The target was the sporulation transcriptional regulator SpoIIID, with this sequence: MQDYIEQRVVEIGKYILATRATVRQVARFFGVSKSTVHKDVTDRLPRINQKMAKEVKKVLEHNKAERHLRGGEATRQKFLRLRQKST

The starting binder was an antibody Fv, numbered sequentially along its heavy (H:) and light (L:) chains: VH: QVQLQQSGGGSVKPGGSLKLSCSASGFNVAATSMSWVRQTPEKRLEWVASMYASGDAKYPDTVKGRFTISRDTVKNIVYLQMSSLRSEDTAMYYCVRRSVLSSYWGQGTTVTVSS VL: DVLLTQTPLSLPVSLGEQASISCRSSQSLLDDDYLFFFEWYLQKPGQSPKLLIYKASSRASGVPDRFSGSGSGTDFTLKISRVEAEDLGIYYCFQHFQTPLTFGGGTKLEIK

This is the structural model for those sequences.
Amino acid sequence: MQDYIEQRVVEIGKYILATRATVRQVARFFGVSKSTVHKDVTDRLPRINQKMAKEVKKVLEHNKAERHLRGGEATRQKFLRLRQKST
Amino acid sequence: QVQLQQSGGGSVKPGGSLKLSCSASGFNVAATSMSWVRQTPEKRLEWVASMYASGDAKYPDTVKGRFTISRDTVKNIVYLQMSSLRSEDTAMYYCVRRSVLSSYWGQGTTVTVSS
Amino acid sequence: DVLLTQTPLSLPVSLGEQASISCRSSQSLLDDDYLFFFEWYLQKPGQSPKLLIYKASSRASGVPDRFSGSGSGTDFTLKISRVEAEDLGIYYCFQHFQTPLTFGGGTKLEIK
């Protein structure tokens, strides 16, 4: 594994833990593809720092669950605003 | 410790060229996004180039085609090649590494473009 | 392009006074209800700019808790609860939501 790739993987891991960023947001911040971010944190990070990889996985799983809830909540809030406006 | 040491500035006439250097220590320039930001005499900050970890580069229209960001990953240096310089390019040029919890800026390099 | 408009351009204060700086974006900077791509920078006299606030409201490492940021997608505020001499300089808002990356025009915080 090239040295800069290892450093990028650790930086991505730290960023996710500090910010709770999604894979998409990380990709935008680092200027890499979503598939690169996913590979970095699921395949590469465990080989560098297994403890960090486990904590990052928890954040990503939580974000996936929250995205489902936020999608439903955003739709509900939009619907409620439209009803209030019509009164 | 992350450090960015800049060099290569100076005075040049309009239409001239300069190449700025930014030597990095404490990290690899290919592991993160690197940017050039300039500060005009009026103290406005303007983004002029980014190079992402992927190696892709982006520029605002004001410098596109005239400025080129590049890097040497062996020497750990980021460059800004400036061509067709104009008086409005007169500024302090900063090399920037954007980070998770902080942003690291070089000391600045002055570029003066005047007849 | 995203235009960031800062007010005021100059903010004279007494030490210990509260300060408030505004930044308005020409378009919303919300990304899935997050403001990841909005930041505040401070440039002290004779120094390079330094990151103060990221994600609109999170303090960067080493930034005192008298600094606070807030935002609503287009309207952003930086507050200093009690200004100290070390807080003097020029404050810039910044967006990296989309290219071109843009800064606000700056707000100079200075002693009355």
């Amino acid at each position: 594994m090239q040295d800069y790739i290892e450093q990028r993987v650790v930086e991505i891991g730290k960023y996710i833990l500090a910010t709770r960023a999604t894979v998409r947001q990380v990709a935008r911040f680092f200027g890499v593809s979503k598939s690169t971010v996913h590979k970095d944190v699921t395949d590469r990070l465990p080989r560098i720092n297994q403890k960090m990889a486990k904590e990052v996985k928890k954040v990503l799983e939580h974000n996936k669950a929250e995205r489902h809830l936020r999608g439903g909540e955003a739709t509900r809030q939009k619907f409620l605003r439209l009803r209030q406006k019509s009164t | 410790q992350v450090q960015l040491q800049q060099s290569g500035g100076g005075s040049v006439k309009p239409g001239g060229s300069l190449k700025l250097s930014c030597s990095a220590s404490g990290f690899n320039v290919a592991a993160t996004s690197m940017s050039w930001v300039r500060q005009t005499p009026e103290k406005r900050l303007e983004w002029v180039a980014s190079m992402y970890a992927s190696g892709d580069a982006k520029y605002p229209d004001t410098v596109k085609g005239r400025f080129t960001i590049s890097r040497d990953t062996v020497k750990n240096i980021v460059y800004l090649q400036m061509s067709s310089l104009r008086s409005e390019d007169t500024a302090m040029y900063y090399c920037v590494r954007r980070s998770v919890l902080s942003s690291y800026w070089g000391q600045g390099t002055t570029v003066t473009v005047s007849s | 392009d995203v235009l960031l408009t800062q007010t005021p351009l100059s903010l004279p204060v007494s030490l210990g006074e509260q300060a408030s700086i505004s930044c308005r974006s020409s378009q919303s900077l919300l990304d899935d209800d997050y403001l990841f791509f909005f930041e505040w920078y401070l440039q002290k006299p004779g120094q390079s700019p330094k990151l103060l606030i990221y994600k609109a409201s999170s303090r960067a490492s080493g930034v005192p808790d008298r600094f606070s940021g807030s935002g609503s997608g287009t309207d952003f505020t930086l507050k200093i609860s009690r200004v100290e001499a070390e807080d003097l300089g020029i404050y810039y808002c910044f967006q990296h939501f989309q290219t071109p990356l843009t800064f606000g025009g700056g707000t100079k915080l200075e002693i009355k």

Nothing here was measured in a lab: every structure and every outcome was a computed prediction.

Round 1 put tyrosine in place of H:Ser54 and arginine in place of H:Ser99, which was expected to lower affinity sharply. H:Ser54 had hydrogen-bonded to the backbone of target Gly31, while H:Ser99 only grazed Glu11 and Phe29. The variant could not be placed reliably on the target. Either larger side chain may have crowded the site, and the starting design remained the parent.

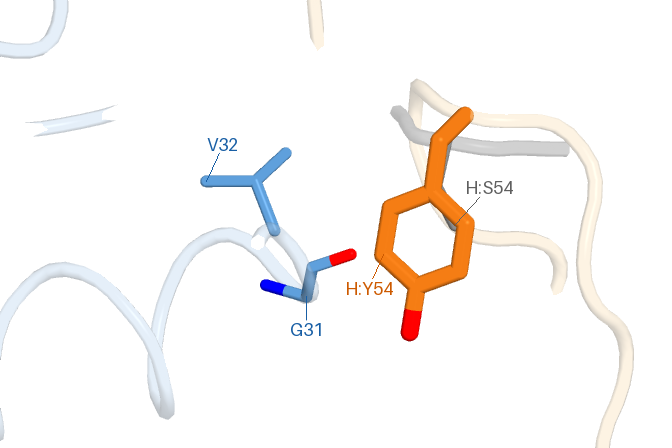
Tyrosine in place of H:Ser54, overlaid on the parent's pose near target Gly31 and Val32, with the old side chain gray, the new one orange and target residues blue. The close-ups each come from a single predicted structure, whose polar contacts are dashed; the text goes by what most predictions agree on, which may be fewer bonds.

In round 2, the variant with isoleucine in place of H:Ala31 and methionine in place of L:Tyr34 was no different from the parent in predicted binding. Isoleucine kept alanine's contacts with target Gln7 and Arg8 and reached Glu11. Methionine gave up tyrosine's hydrogen bond to target Arg70, which paired with L:Asp33 instead. Gains and losses may have cancelled, and neither change was kept.

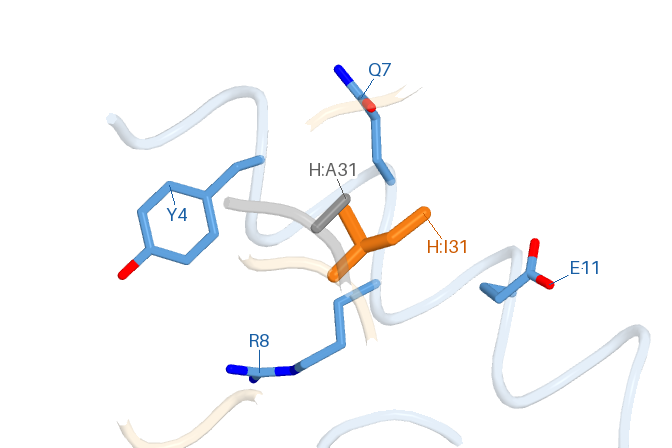
Isoleucine in place of H:Ala31, with target Tyr4, Gln7, Arg8 and Glu11.

Round 3 tried leucine in place of H:Phe27, valine in place of H:Ser33 and glutamate in place of H:Tyr52. The takeaway: predicted binding improved greatly. Leucine rested against target Gln7 and Glu11, where phenylalanine had only brushed Gln7. Valine traded serine's hydrogen bond to the Phe29 backbone for nonpolar contact with Phe30, and glutamate stayed against Gly31 while giving up tyrosine's contact with Phe30.

Nearby, H:Arg98 took over bonding to the target's Phe29 backbone and H:Ser54 gained a backbone-to-backbone bond with Gly31, although H:Arg97 lost its salt bridge to Glu11. A closer fit around the target's phenylalanines seemed a likely reason, but no single change could claim the credit. This variant became the parent.

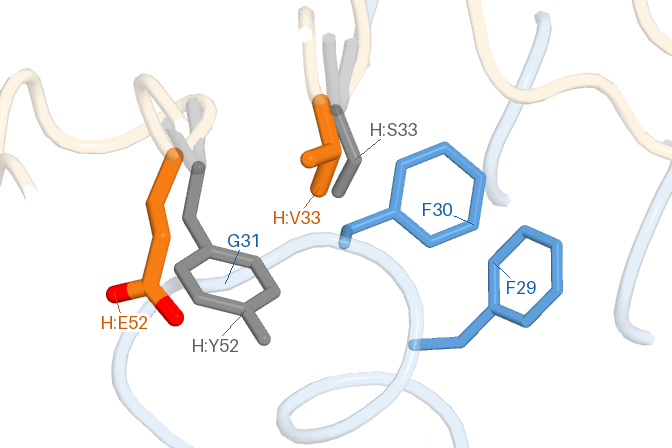
Valine in place of H:Ser33 and glutamate in place of H:Tyr52, with target Phe29, Phe30 and Gly31.

With proline in place of H:Ala30 and tyrosine in place of L:Asp31, the round 4 variant performed far worse than the parent in the prediction. Proline still lay against target Tyr4. Tyrosine hydrogen-bonded to Arg24 and touched Gln25 and Arg28, but lacked the charge for aspartate's salt bridges to those arginines. That loss may have mattered, as may a loop stiffened by proline.

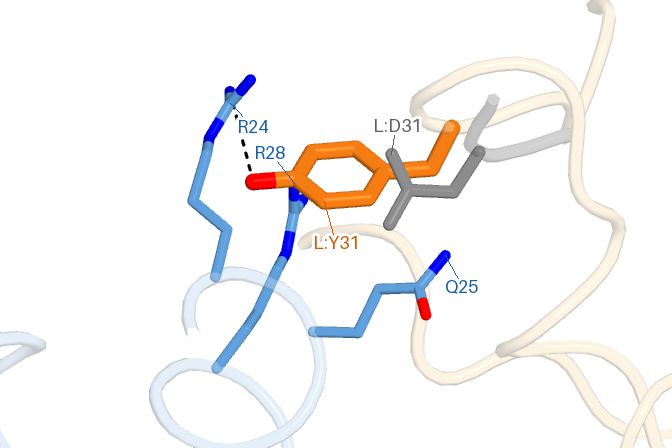
Tyrosine in place of L:Asp31, with target Arg24, Gln25 and Arg28.

In round 5, after glutamate in place of both H:Val33 and L:Asp31, modelled binding moved steeply downward. No dependable arrangement of the complex emerged. Valine had sat against target Phe30, and a charge beside that nonpolar ring was a plausible liability. The longer acid on the light chain might also have fitted the target's arginines less well.

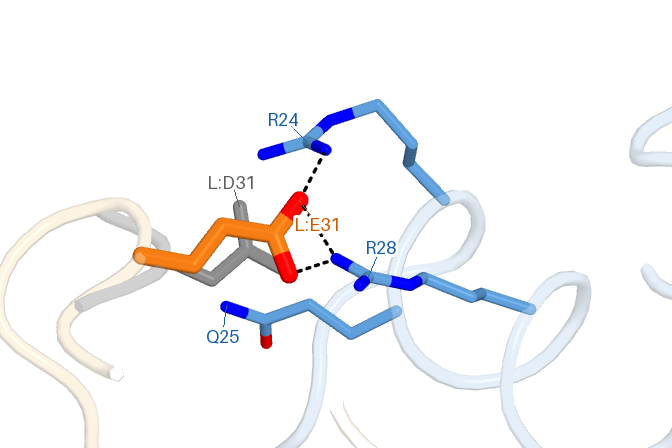
Glutamate in place of L:Asp31, with target Arg24, Gln25 and Arg28.

Round 6 brought methionine in place of H:Leu27, threonine in place of H:Ser54 and valine in place of H:Ser99. In summary: a large predicted setback. Methionine kept contact with target Glu11 but not Gln7, and valine remained marginal. Threonine still touched target Val32 but lost serine's hydrogen bonding to Gly31, making it a reasonable suspect.

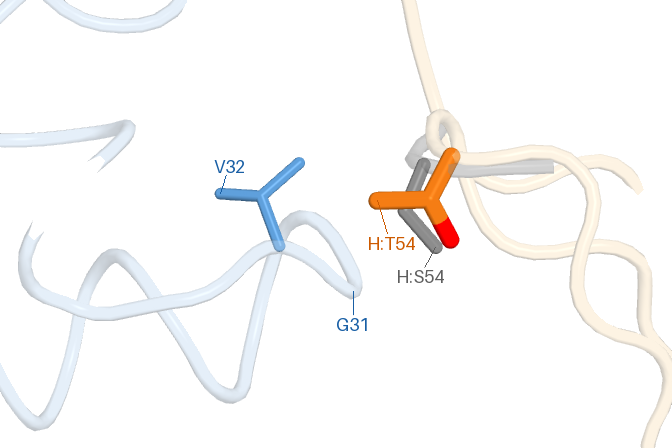
Threonine in place of H:Ser54, with target Gly31 and Val32.

Valine in place of H:Leu27, in round 7, was expected to leave affinity about intact. The shorter side chain still reached target Glu11 but let go of Gln7, and L:Asp31 lost its backbone hydrogen bond to Gln25. Those contacts appeared dispensable here, though the parent kept its leucine.

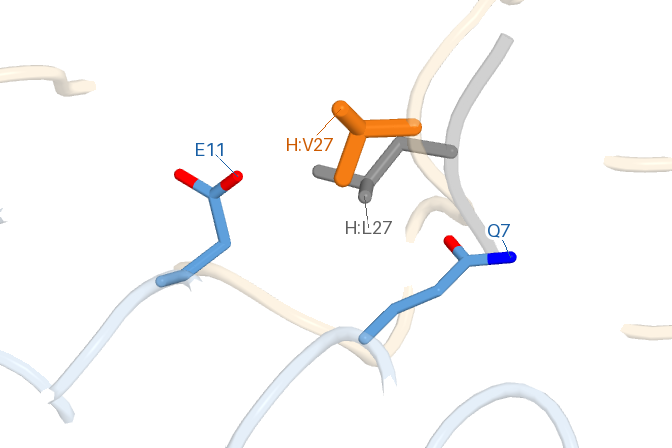
Valine in place of H:Leu27, with target Gln7 and Glu11.

The round 8 variant, with valine in place of H:Ala31, was a weaker predicted binder than the parent. Valine added target Tyr4 and Glu11 to alanine's contacts with Gln7 and Arg8, so touching more of the target did not ensure a gain. The contacts did not explain the decline, and neither did size alone, since isoleucine had been tolerated in an earlier combination.

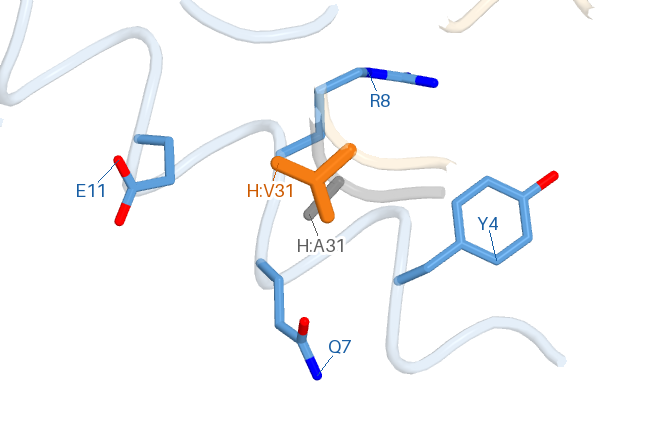
Valine in place of H:Ala31, with target Tyr4, Gln7, Arg8 and Glu11.

Round 9 combined tryptophan in place of H:Ala31, tyrosine in place of H:Val33 and lysine in place of L:Asp31. The upshot: predicted binding deteriorated badly. The binder's position was too uncertain to read new contacts. Large rings had replaced compact side chains, and a positive charge had replaced the partner of target Arg24 and Arg28, so crowding and repulsion were both possible.

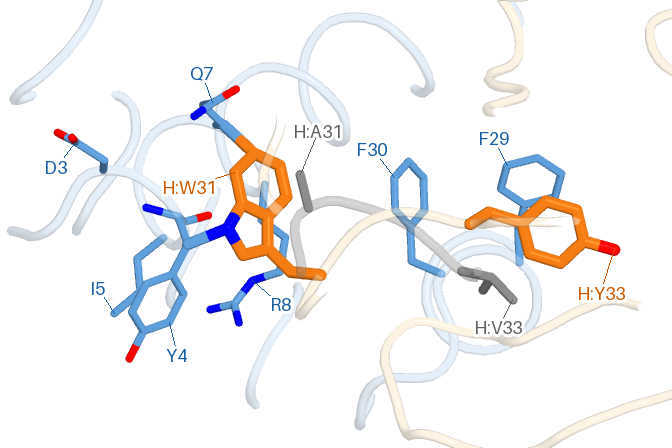
Tryptophan in place of H:Ala31 and tyrosine in place of H:Val33, with target residues including Gln7, Arg8, Phe29 and Phe30.

In round 10, lysine in place of H:Glu52, histidine in place of L:Phe36 and tyrosine in place of L:Phe97 were predicted to perform far worse than the parent. The glutamate had touched target Gly31, L:Phe36 had covered Thr19, Ala21 and Gln25, and L:Phe97 had held Arg28. Without a trustworthy complex, the charge reversal could not be disentangled from the more polar rings.

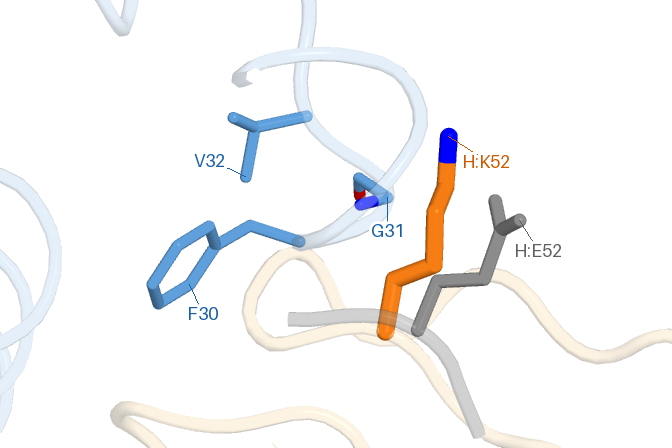
Lysine in place of H:Glu52, overlaid on the parent's pose near target Phe30, Gly31 and Val32.

Round 11 put glycine in place of both H:Ala31 and H:Leu101, and lysine in place of L:Tyr34; modelled binding moved neither up nor down. H:Gly31 only skimmed target Gln7 and Arg8, lysine lost tyrosine's contact with target Leu82, and H:Leu101 had offered little to lose. New packing of H:Ala53 against target Arg8 and Phe30 perhaps compensated. The parent stayed as it was.

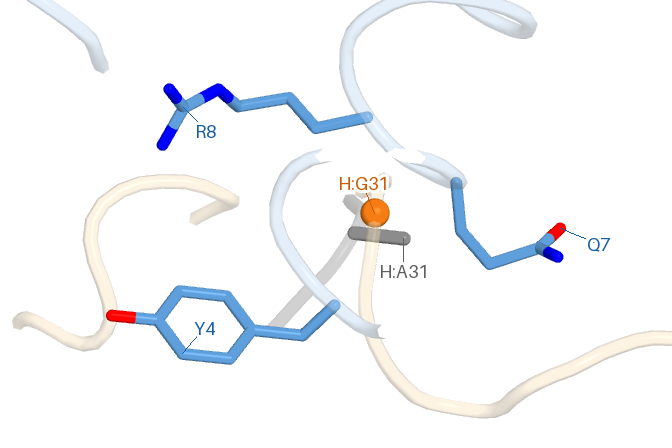
Glycine in place of H:Ala31, with target Tyr4, Gln7 and Arg8.

Round 12 tried tyrosine in place of H:Ala31, histidine in place of H:Thr32 and glutamate in place of H:Ser99. The computed verdict: a severe setback. The variant found no convincing position on the target. Adjacent rings may have been too bulky beside the helix carrying target Gln7 and Arg8, and the new acid may have repelled Glu11.

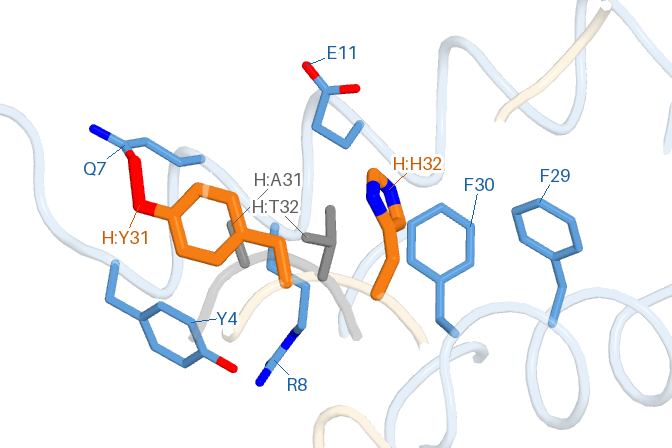
Tyrosine in place of H:Ala31 and histidine in place of H:Thr32, with target residues including Gln7, Arg8, Glu11 and Phe30.

In round 13, aspartate in place of L:Tyr54 was expected to raise affinity. This framework position made no consistent contact with the target before or after, and H:Arg98 even lost its hold on target Phe29. The contacts therefore left the gain unexplained, although an indirect effect of charge or loop shape was conceivable. The aspartate was carried forward.

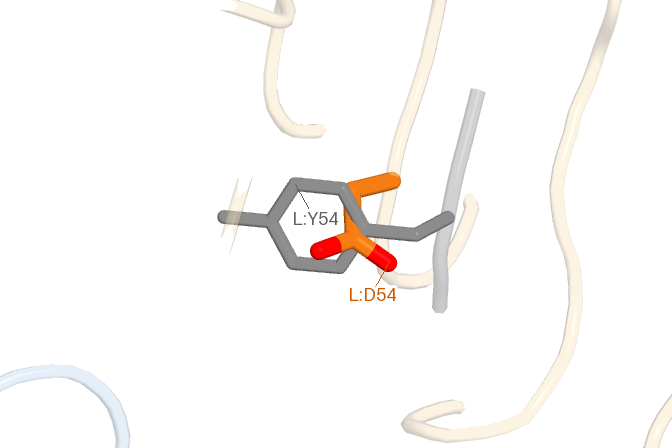
Aspartate in place of L:Tyr54, with no target residue near enough to show.

Round 14 put threonine in place of H:Ser54 on its own, and the variant was a far weaker predicted binder than the parent. Serine had hydrogen-bonded to the backbone of target Gly31 and nestled against Val32; with threonine, no reliable complex was found. Threonine retained a hydroxyl, so its extra methyl probably obstructed the close approach of the backbones. That reading also fitted rounds 1 and 6.

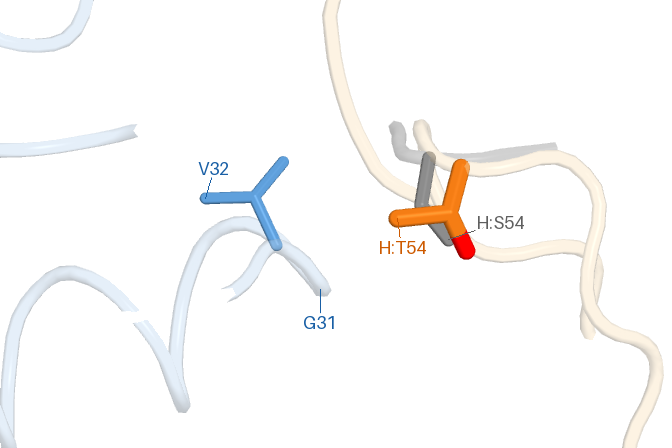
Threonine in place of H:Ser54, with target Gly31 and Val32.

Round 15 tried tryptophan in place of L:Phe37. The takeaway: predicted binding improved. The larger ring kept phenylalanine's contacts with target Arg28 and Phe29 and extended to Gln25. H:Arg98 regained contact with Phe29, while L:Phe36 left Thr19. A broad, flat side chain seemed to suit this face of the target's helix, and tryptophan joined the parent.

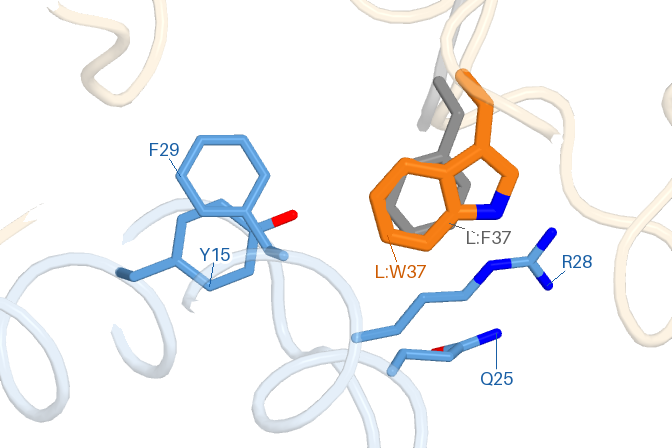
Tryptophan in place of L:Phe37, with target Tyr15, Gln25, Arg28 and Phe29.

With serine in place of L:Trp37, the round 16 variant fared far worse than the parent in the prediction. Serine scarcely reached target Arg28 and lost Gln25 and Phe29 altogether. A restored salt bridge between H:Arg97 and target Glu11 did not make up the difference, which supported the idea that the ring's packing mattered.

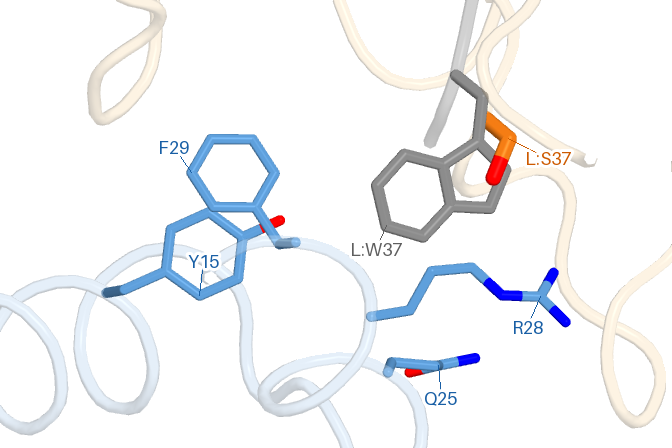
Serine in place of L:Trp37, with target Tyr15, Gln25, Arg28 and Phe29.

In round 17, after tryptophan in place of H:Ser99, methionine in place of L:Asp31 and arginine in place of L:Asp33, modelled binding moved downward. Tryptophan gained packing against target Lys14, Tyr15, Phe29 and Phe30. However, methionine surrendered the salt bridges to Arg24 and Arg28, and arginine exchanged a bridge to Arg76 for a place beside the like-charged Arg70. The electrostatic cost may have outweighed the added packing.

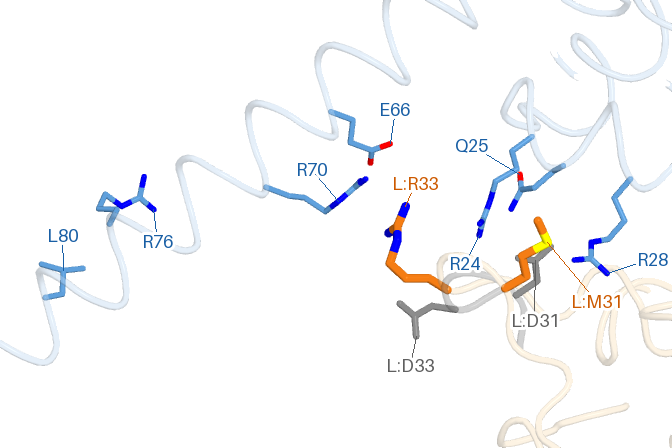
Methionine in place of L:Asp31 and arginine in place of L:Asp33, with target residues including Arg24, Arg28, Arg70 and Arg76.

Round 18 brought glycine in place of H:Ala30 and methionine in place of L:Leu35. In summary: a predicted improvement. Glycine loosened the contact with target Tyr4, while methionine reached Gln25 from a position where leucine had made no lasting contact. L:Asp31 also gained a hydrogen bond and packing with Gln25. Better enclosure of that glutamine may have helped, though neither change was tested alone. Both were kept.

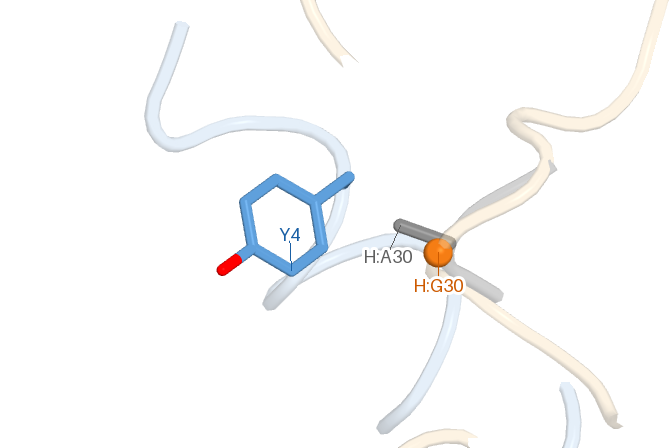
Glycine in place of H:Ala30, with target Tyr4.

That variant was the best overall, with a confidently modelled interface and far better predicted binding than the start: VH: QVQLQQSGGGSVKPGGSLKLSCSASGLNVGATVMSWVRQTPEKRLEWVASMEASGDAKYPDTVKGRFTISRDTVKNIVYLQMSSLRSEDTAMYYCVRRSVLSSYWGQGTTVTVSS VL: DVLLTQTPLSLPVSLGEQASISCRSSQSLLDDDYMFWFEWYLQKPGQSPKLLIDKASSRASGVPDRFSGSGSGTDFTLKISRVEAEDLGIYYCFQHFQTPLTFGGGTKLEIK

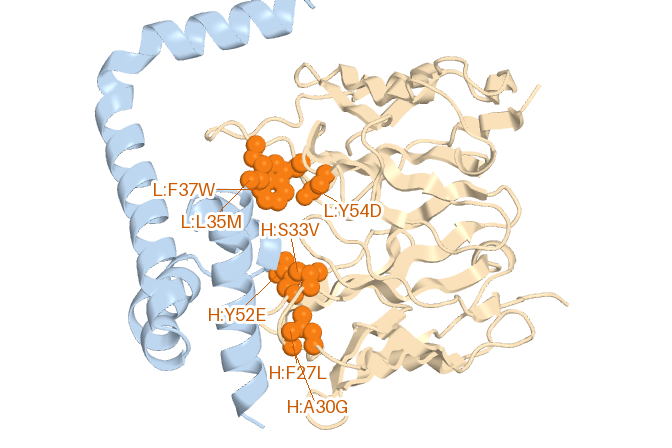
The whole final complex, with the target pale blue, the binder pale orange and side chains that differ from the start as orange spheres.

So what did this target want? The predictions favored nonpolar packing around its Phe29 and Phe30: a broad aromatic ring at L:Trp37, which also spanned Gln25 and Arg28, and a compact side chain at H:Val33. They favored small, unbranched H:Ser54 against the target's Gly31 backbone, and an acidic light-chain loop, with L:Asp31 bonding to Gln25, L:Asp32 to Arg24 and L:Asp33 to Arg67. Along target Gln7, Arg8 and Glu11, aliphatic H:Leu27 and small H:Ala31 sufficed. Single changes supported L:Trp37, H:Ser54, H:Ala31 and the unexplained L:Asp54, whereas H:Val33, H:Glu52, H:Gly30 and L:Met35 were favored only in combinations.

The predictions argued most directly against enlarging H:Ser54, stripping the ring from L:Trp37 or putting valine in place of H:Ala31. On the less certain evidence of combined changes, they also argued against bulky rings from H:Ala31 to H:Val33, and against removing or reversing the negative charges that faced the target's arginines.